The target is the bacterial HicB-like antitoxin of a toxin-antitoxin system.

Target sequence: MKIKLENIVWKEGEFYVAQCLNVEVSSFGNTKEDALANLQEALELYFEDSPVIETTQIESPEIISTEIEYA

Starting nanobody, numbered sequentially along the chain: EVQLVESGGGLVQPGGSLRLSCAASGFKFGAYVMSWVRQAPGKGLEWVAVINNGGNAADYVDSVKGRFTISRDNAKKSLYLQMNSLRAEDTAVYYCARVTPIYSPGDLKIDVRGQGTLVTVSS

Predicted structure:
């Protein structure tokens, strides 16, 4: 069974963090490629033998910067 | 039912060693980042160590770097913390936790944690 998932990756200090947007699964690694590979493995295990697939449908996610002033 | 059961705590002298274990059940252990967090008397929770789902990357709070080692065995659904060169300030209840790393290691989202195991470092 094939499903489409949207992931985001970013750097925190010396690590890259990879987070799926559709389900609450994330991982991290020493490189961007490693973090995404670890997330892929985590997602495959997360869905393995699952009789019910619950995902949040997400299309064309965007990163939008905003600035707020706080007292 | 998701369960995390810690063991291996006890009383040890400064400079000693302990190995904590955590048995996981009720979820696909290998799909999750796992962490050890601790709570010293009268203090809040402090993350100690975090390890990715594959066990190929880990990070530690500065105060334990070089002394503690987190590891996991996905086939046995087990998480471990080897604690060496223990100090009085390591005295705490240690919790095994399933986490989602959203930010830096200190900003982990704790999904589930166990009941904890007490480590007392005292002369």
């Amino acid at each position: 069974m094939k499903i489409k998932l949207e992931n985001i990756v970013w750097k925190e200090g010396e690590f890259y963090v990879a987070q799926c947007l559709n389900v609450e699964v994330s991982s991290f690694g020493n490189t961007k490629e490693d973090a995404l590979a670890n997330l892929q493995e985590a997602l495959e295990l997360y869905f393995e033998d699952s009789p019910v697939i619950e995902t949040t449908q997400i299309e064309s996610p965007e990163i939008i910067s905003t600035e707020i002033e706080y007292a | 039912e998701v369960q995390l059961v810690e063991s291996g705590g006890g009383l040890v002298q400064p400079g000693g060693s302990l190995r904590l274990s955590c048995a996981a059940s009720g979820f696909k252990f290998g799909a999750y980042v796992m962490s050890w967090v601790r709570q010293a008397p009268g203090k809040g929770l402090e993350w100690v160590a975090v390890i990715n789902n594959g066990g190929n990357a880990a990070d530690y709070v500065d105060s334990v770097k070089g002394r503690f080692t987190i590891s996991r065995d996905n086939a046995k659904k087990s998480l471990y913390l080897q604690m060496n060169s223990l100090r009085a300030e390591d005295t705490a209840v240690y919790y095994c936790a399933r986490v989602t790393p959203i930010y830096s290691p200190g900003d982990l989202k704790i999904d589930v944690r166990g009941q904890g195991t007490l480590v007392t470092v005292s002369s």

All structures and effects on binding described here are computed predictions, not laboratory measurements.

Trial 1 makes the changes G30D and N52G in the starting design, the initial template; the predicted verdict is detrimental. In CDR2, binder N52 lies against target F28 and hydrogen-bonds to its backbone, while G30 in CDR1 only grazes target L45. The variant cannot be placed reliably on the target. Glycine has no side chain to make the N52 contacts, a likely cost, although the aspartate may also contribute.

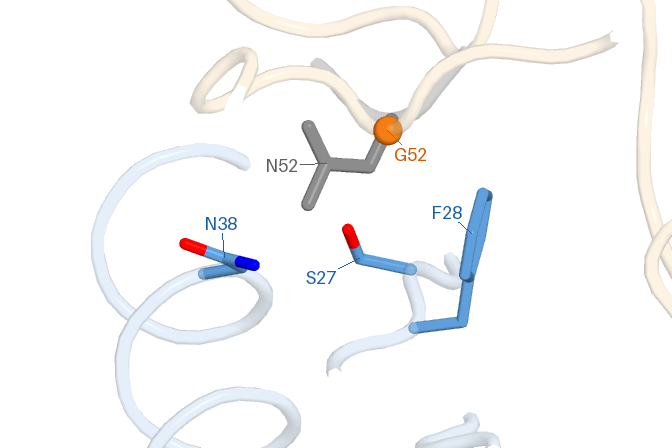
N52G beside target S27, F28 and N38, with the old side chain in gray, the new residue in orange and target residues in blue. These views use one predicted model apiece and draw its polar contacts as dashes; a bond that most other predictions lack is treated as absent in the text.

Assuming the binder acquires A31M and N52L in trial 2, the complex is predicted to be less stable. Binder A31 nestles against A42, L45 and Y46 on a target helix, where methionine may be too long. Leucine is about the size of N52 but lacks its hydrogen-bonding amide. No dependable binding mode emerges to test either explanation.

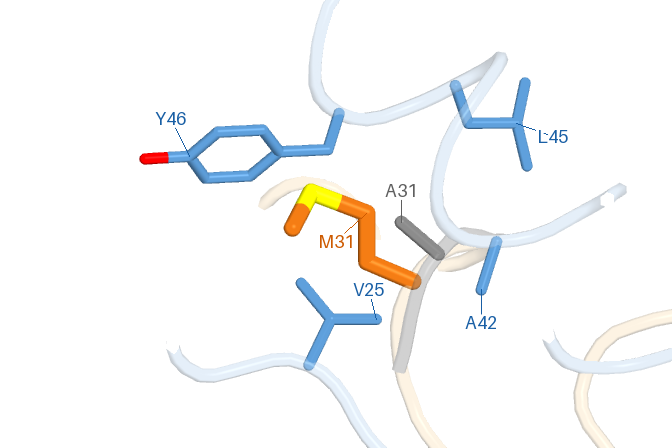
A31M with target V25, A42, L45 and Y46.

With A57Y and T100H in place in trial 3, the binder is expected to bind worse. Binder A57 rests on target F28, and T100 in CDR3 lightly brushes target Q19 and S26. A tyrosine ring could crowd F28, but the variant's position is too uncertain to show this.

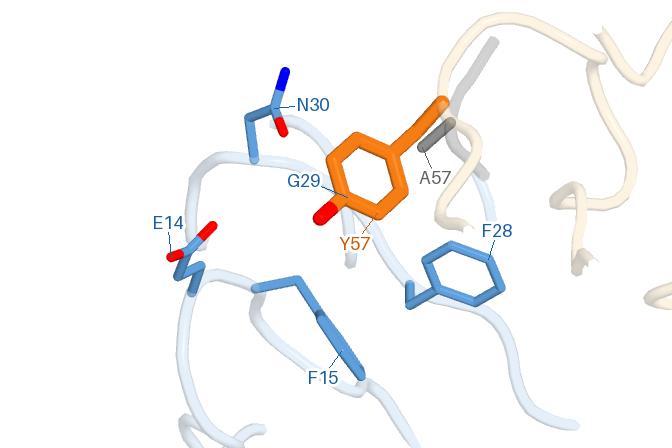
A57Y near target F15, F28, G29 and N30.

Trial 4 tests A31Y with N52F, and the computed verdict is detrimental. Again the new contacts cannot be established. Aromatic rings may overfill the spaces where binder A31 meets the target helix and N52 meets target F28, and phenylalanine cannot supply the asparagine's hydrogen bond.

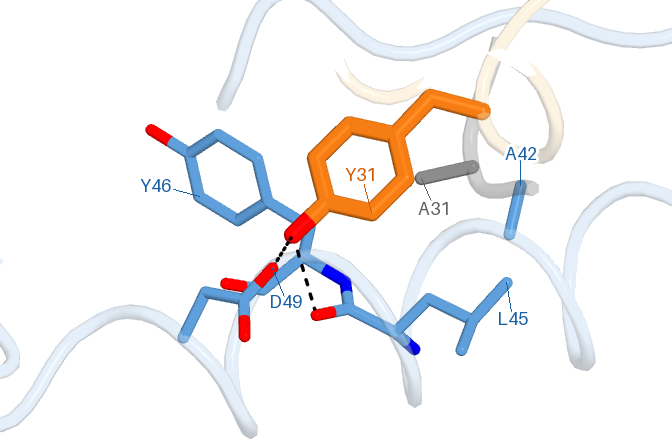
A31Y with target A42, L45, Y46 and D49.

If the binder takes on N52I and N53T in trial 5, the modelled complex is far less stable. Binder N53 hydrogen-bonds to target S27 and the backbone of target N38, so together the two asparagines tie CDR2 to both a strand and a helix. The variant has no convincing placement. Its branched side chains probably cannot reproduce those bonds, and the starting design remains the template.

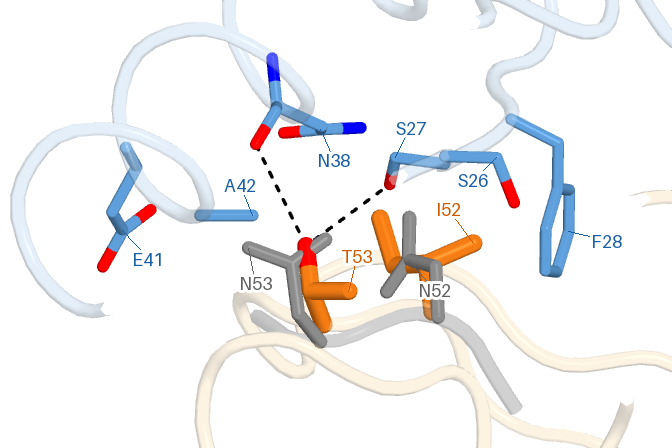
N52I and N53T among target S27, F28, N38 and A42.

Carrying T100I and P105M in trial 6, the binder is predicted to bind better. Binder P105 has no lasting contact, whereas M105 lies across target E12, F15, V17 and F28 and hydrogen-bonds to E12 through its own backbone. I100 exchanges threonine's faint contacts for packing against target E24, while binder K109 loses its salt bridge to that glutamate. Covering the largely hydrophobic strand surface plausibly helps, as may the backbone NH that proline lacks, though neither change is tested alone. Both enter the template.

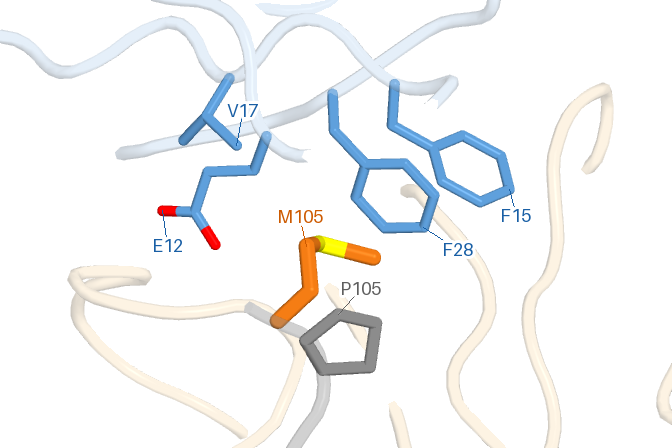
P105M with target E12, F15, V17 and F28.

Trial 7 introduces S104G and M105L; the predicted verdict is inconsequential. Binder position 104 only skims target E12 with either residue. L105 keeps the backbone bond to target E12 and the packing on F15 and F28, but no longer packs against E12 or V17, and binder K109 regains its salt bridge. These shifts may offset one another. The template stays as it is.

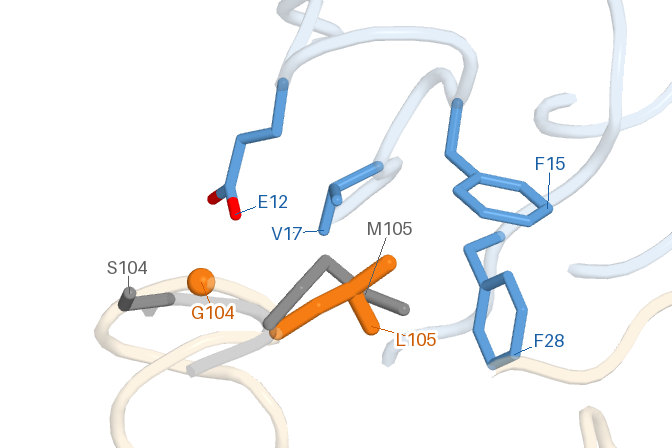
S104G and M105L beside target E12, F15, V17 and F28.

Assuming N53H and I102L are added in trial 8, the complex is expected to be far less stable. In the template, N53 bonds to target S27 and N38, while I102 sits against target V17 and F28 and makes a backbone hydrogen bond to S26. No trustworthy arrangement is found for the variant. Histidine may not fit the asparagine's polar site, and leucine's different branching may disturb the packing, but the two effects cannot be separated.

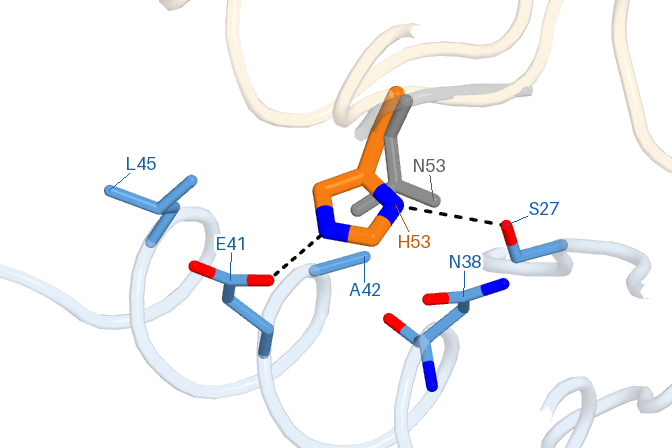
N53H with target S27, N38, E41, A42 and L45.

With N52Q and M105V in trial 9, predicted binding is worse. The variant's contacts are unresolved. Glutamine keeps the amide of binder N52 but holds it one carbon farther out, perhaps misaligning it with the backbone of target F28. Valine may be too short to span the patch that M105 covers.

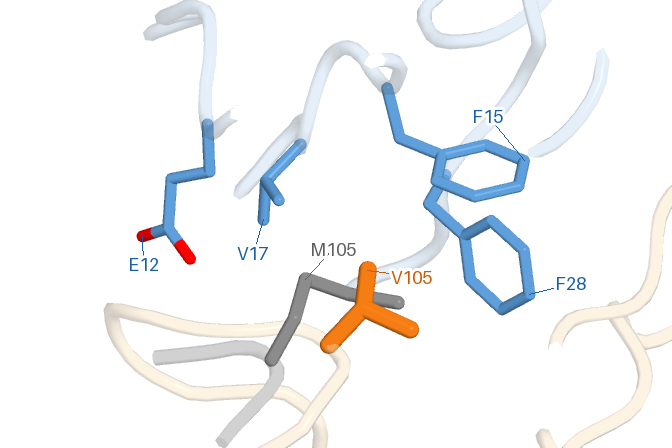
M105V near target E12, F15, V17 and F28.

Trial 10 pairs N56D with P101R, and the computed verdict is strongly beneficial. Binder D56 gives up the asparagine's hydrogen bond to target N38 and only grazes N30 and N38. R101, like the proline before it, hardly meets target Q19 and S26. Elsewhere, binder K109 recovers its salt bridge to target E24, and M105 loses its backbone bond to target E12. These contacts do not explain so large a gain. Arginine might suit this acidic target or reshape CDR3, but neither change can be credited separately. Both are carried into the template.

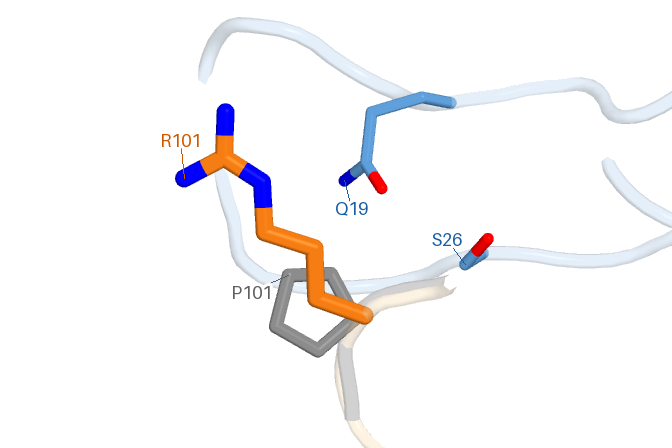
P101R with target Q19 and S26.

Should the binder acquire M105L and K109D in trial 11, the complex is predicted to be about as stable as before. L105 retains methionine's packing partners, adds target V17 and restores the backbone bond to target E12. D109 loses the salt bridge to target E24 and finds no regular partner, and binder I102 comes away from target F28. The bridge thus appears dispensable, at least alongside L105. Neither change is kept.

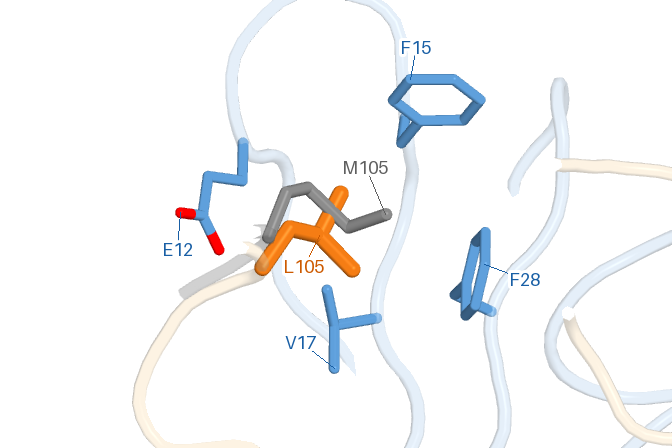
M105L with target E12, F15, V17 and F28.

With D59S and Y103N in place in trial 12, the binder is expected to bind about the same. Binder S59 leans on target F15 as the aspartate does. Y103 is only marginally in touch with target W10 and E12, and N103 with W10 alone, suggesting that the ring adds little. Binder I102 gains packing on target S27 and M105 its backbone bond to target E12, without clear benefit. The template is unchanged.

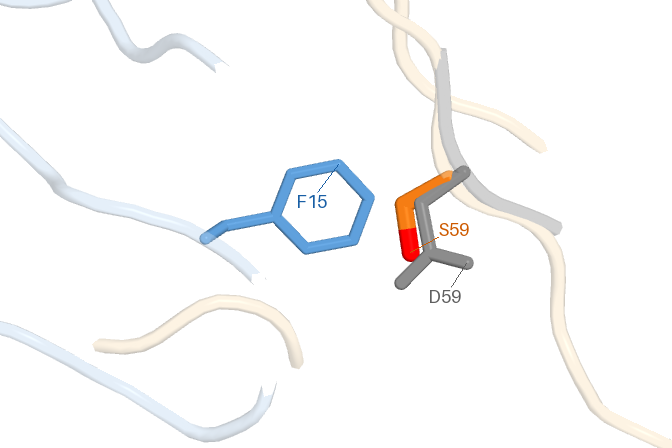
D59S beside target F15.

Trial 13 combines Y103W and S104T; the predicted verdict is detrimental. Binder W103 stays at the fringe of target W10 and E12, while T104 presses closer to E12 than serine does. Binder I102 and M105 gain backbone bonds to target S26 and E12 respectively, and M105 reaches target V17. The added contacts leave the decline unexplained, and the changes are dropped.

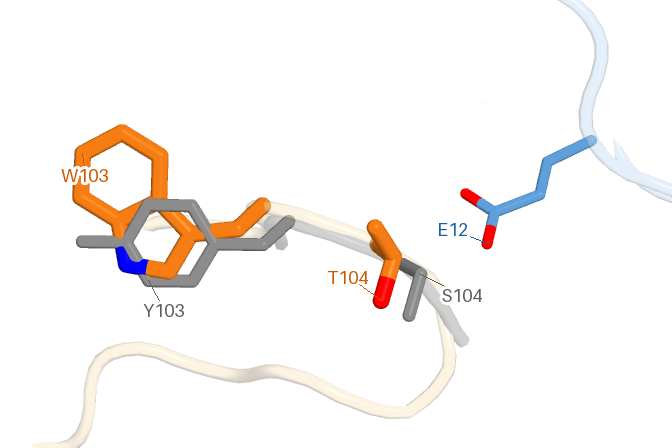
Y103W and S104T near target E12.

Given K28R and D59V in trial 14, the modelled complex is less stable. Binder K28 lies against target Y46 and hydrogen-bonds to target S50 and the backbone of L45, Y46 and E48, capping the end of the helix. R28 trades this for packing on target E48 and D49 and a salt bridge to E48. V59 adds target F28 to its F15 contact, but binder A31, I102 and M105 each lose some packing, although the latter two gain backbone bonds. Lysine's compact ammonium group may suit the helix end better than arginine's flat guanidinium, though V59 could share the responsibility.

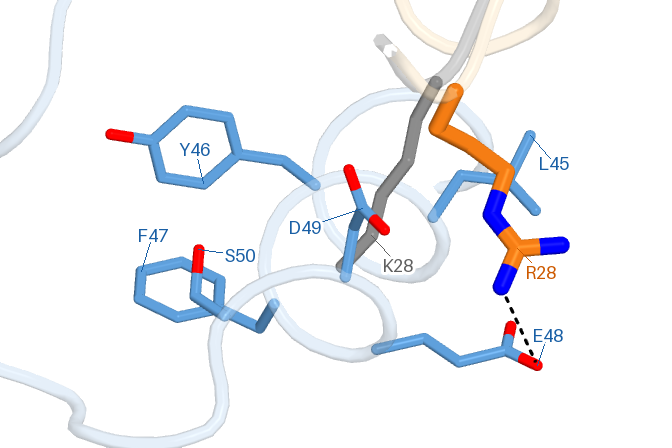
K28R with target L45, Y46, E48, D49 and S50.

Bearing N53I and R101L in trial 15, the binder is predicted to bind far worse. I53 packs against target N38, E41 and A42 but forfeits the hydrogen bonds to S27 and N38. L101 settles on target Q19 and E24, making more contact than arginine. Binder K28 loses its hold on target Y46 while gaining a salt bridge to E48, and A31 leaves target A42. The new nonpolar contact apparently cannot make up for the lost bonds, the lost charge, or both.

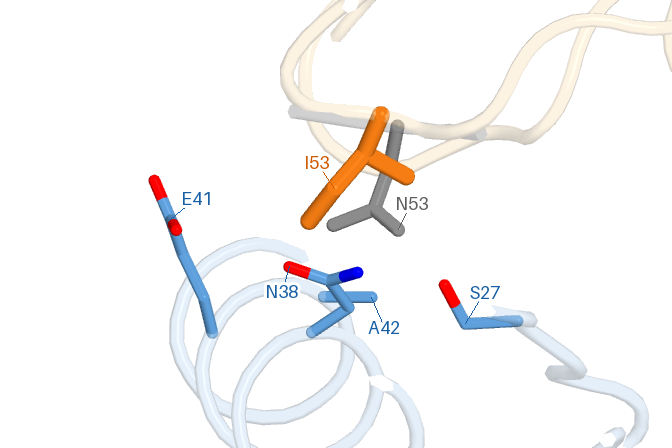
N53I among target S27, N38, E41 and A42.

Trial 16 tests I100W with M105V, and the computed verdict is strongly detrimental. Binder W100 still rests on target E24, but K109 loses its salt bridge there. V105 touches only target F15, giving up E12 and F28. This fits the idea that valine is too short, although the bulky tryptophan may matter as well. Neither change is kept.

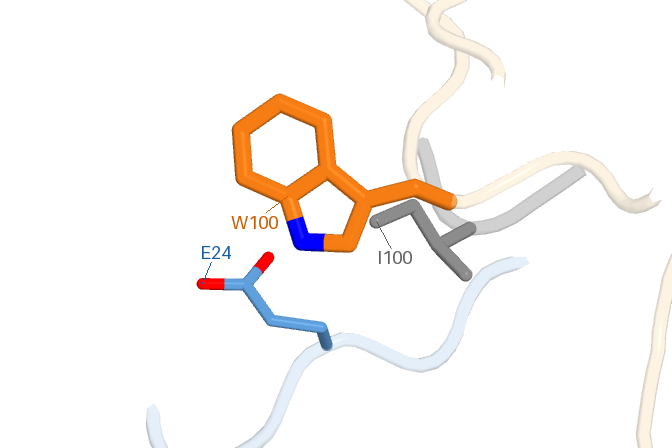
I100W beside target E24.

The best design overall is the template from trial 10, with T100I, P105M, N56D and P101R. It is predicted to bind far better than the starting nanobody, and its interface is modelled with moderate confidence.

Final sequence: EVQLVESGGGLVQPGGSLRLSCAASGFKFGAYVMSWVRQAPGKGLEWVAVINNGGDAADYVDSVKGRFTISRDNAKKSLYLQMNSLRAEDTAVYYCARVIRIYSMGDLKIDVRGQGTLVTVSS

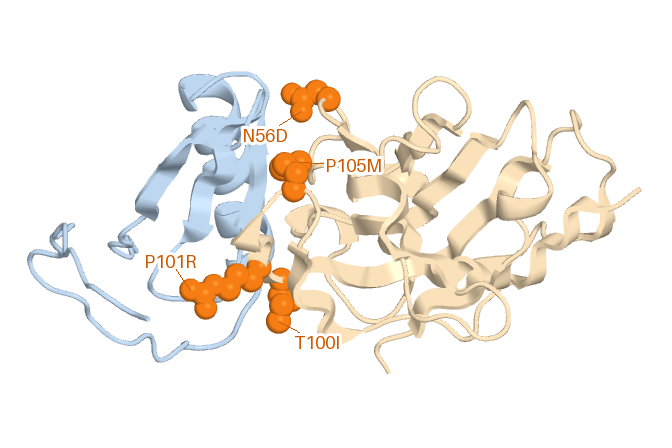
The whole final complex, with the target in pale blue, the binder in pale orange and side chains that differ from the start as orange spheres.

The predictions favor a binder that covers target F15, V17 and F28 with nonpolar side chains and anchors itself nearby through hydrogen bonds. Binder V33, V50, A57, I102 and M105 gather around target F28, with methionine or leucine suitable at 105. The favored anchors are binder K28 at the helix end, N52 on the strand backbone and N53 between strand and helix, with a small A31 against the helix face. I100 is favored together with M105, and D56 together with R101. Binder positions 59, 103, 104 and 109 appear to tolerate some substitutions. Because every change is tested in a pair, the cautions are inferences: avoid bulk at binder positions 31, 57 and 100, valine at 105, and replacement of K28, N52 or N53. Extra contacts or a new salt bridge do not by themselves ensure better predicted binding.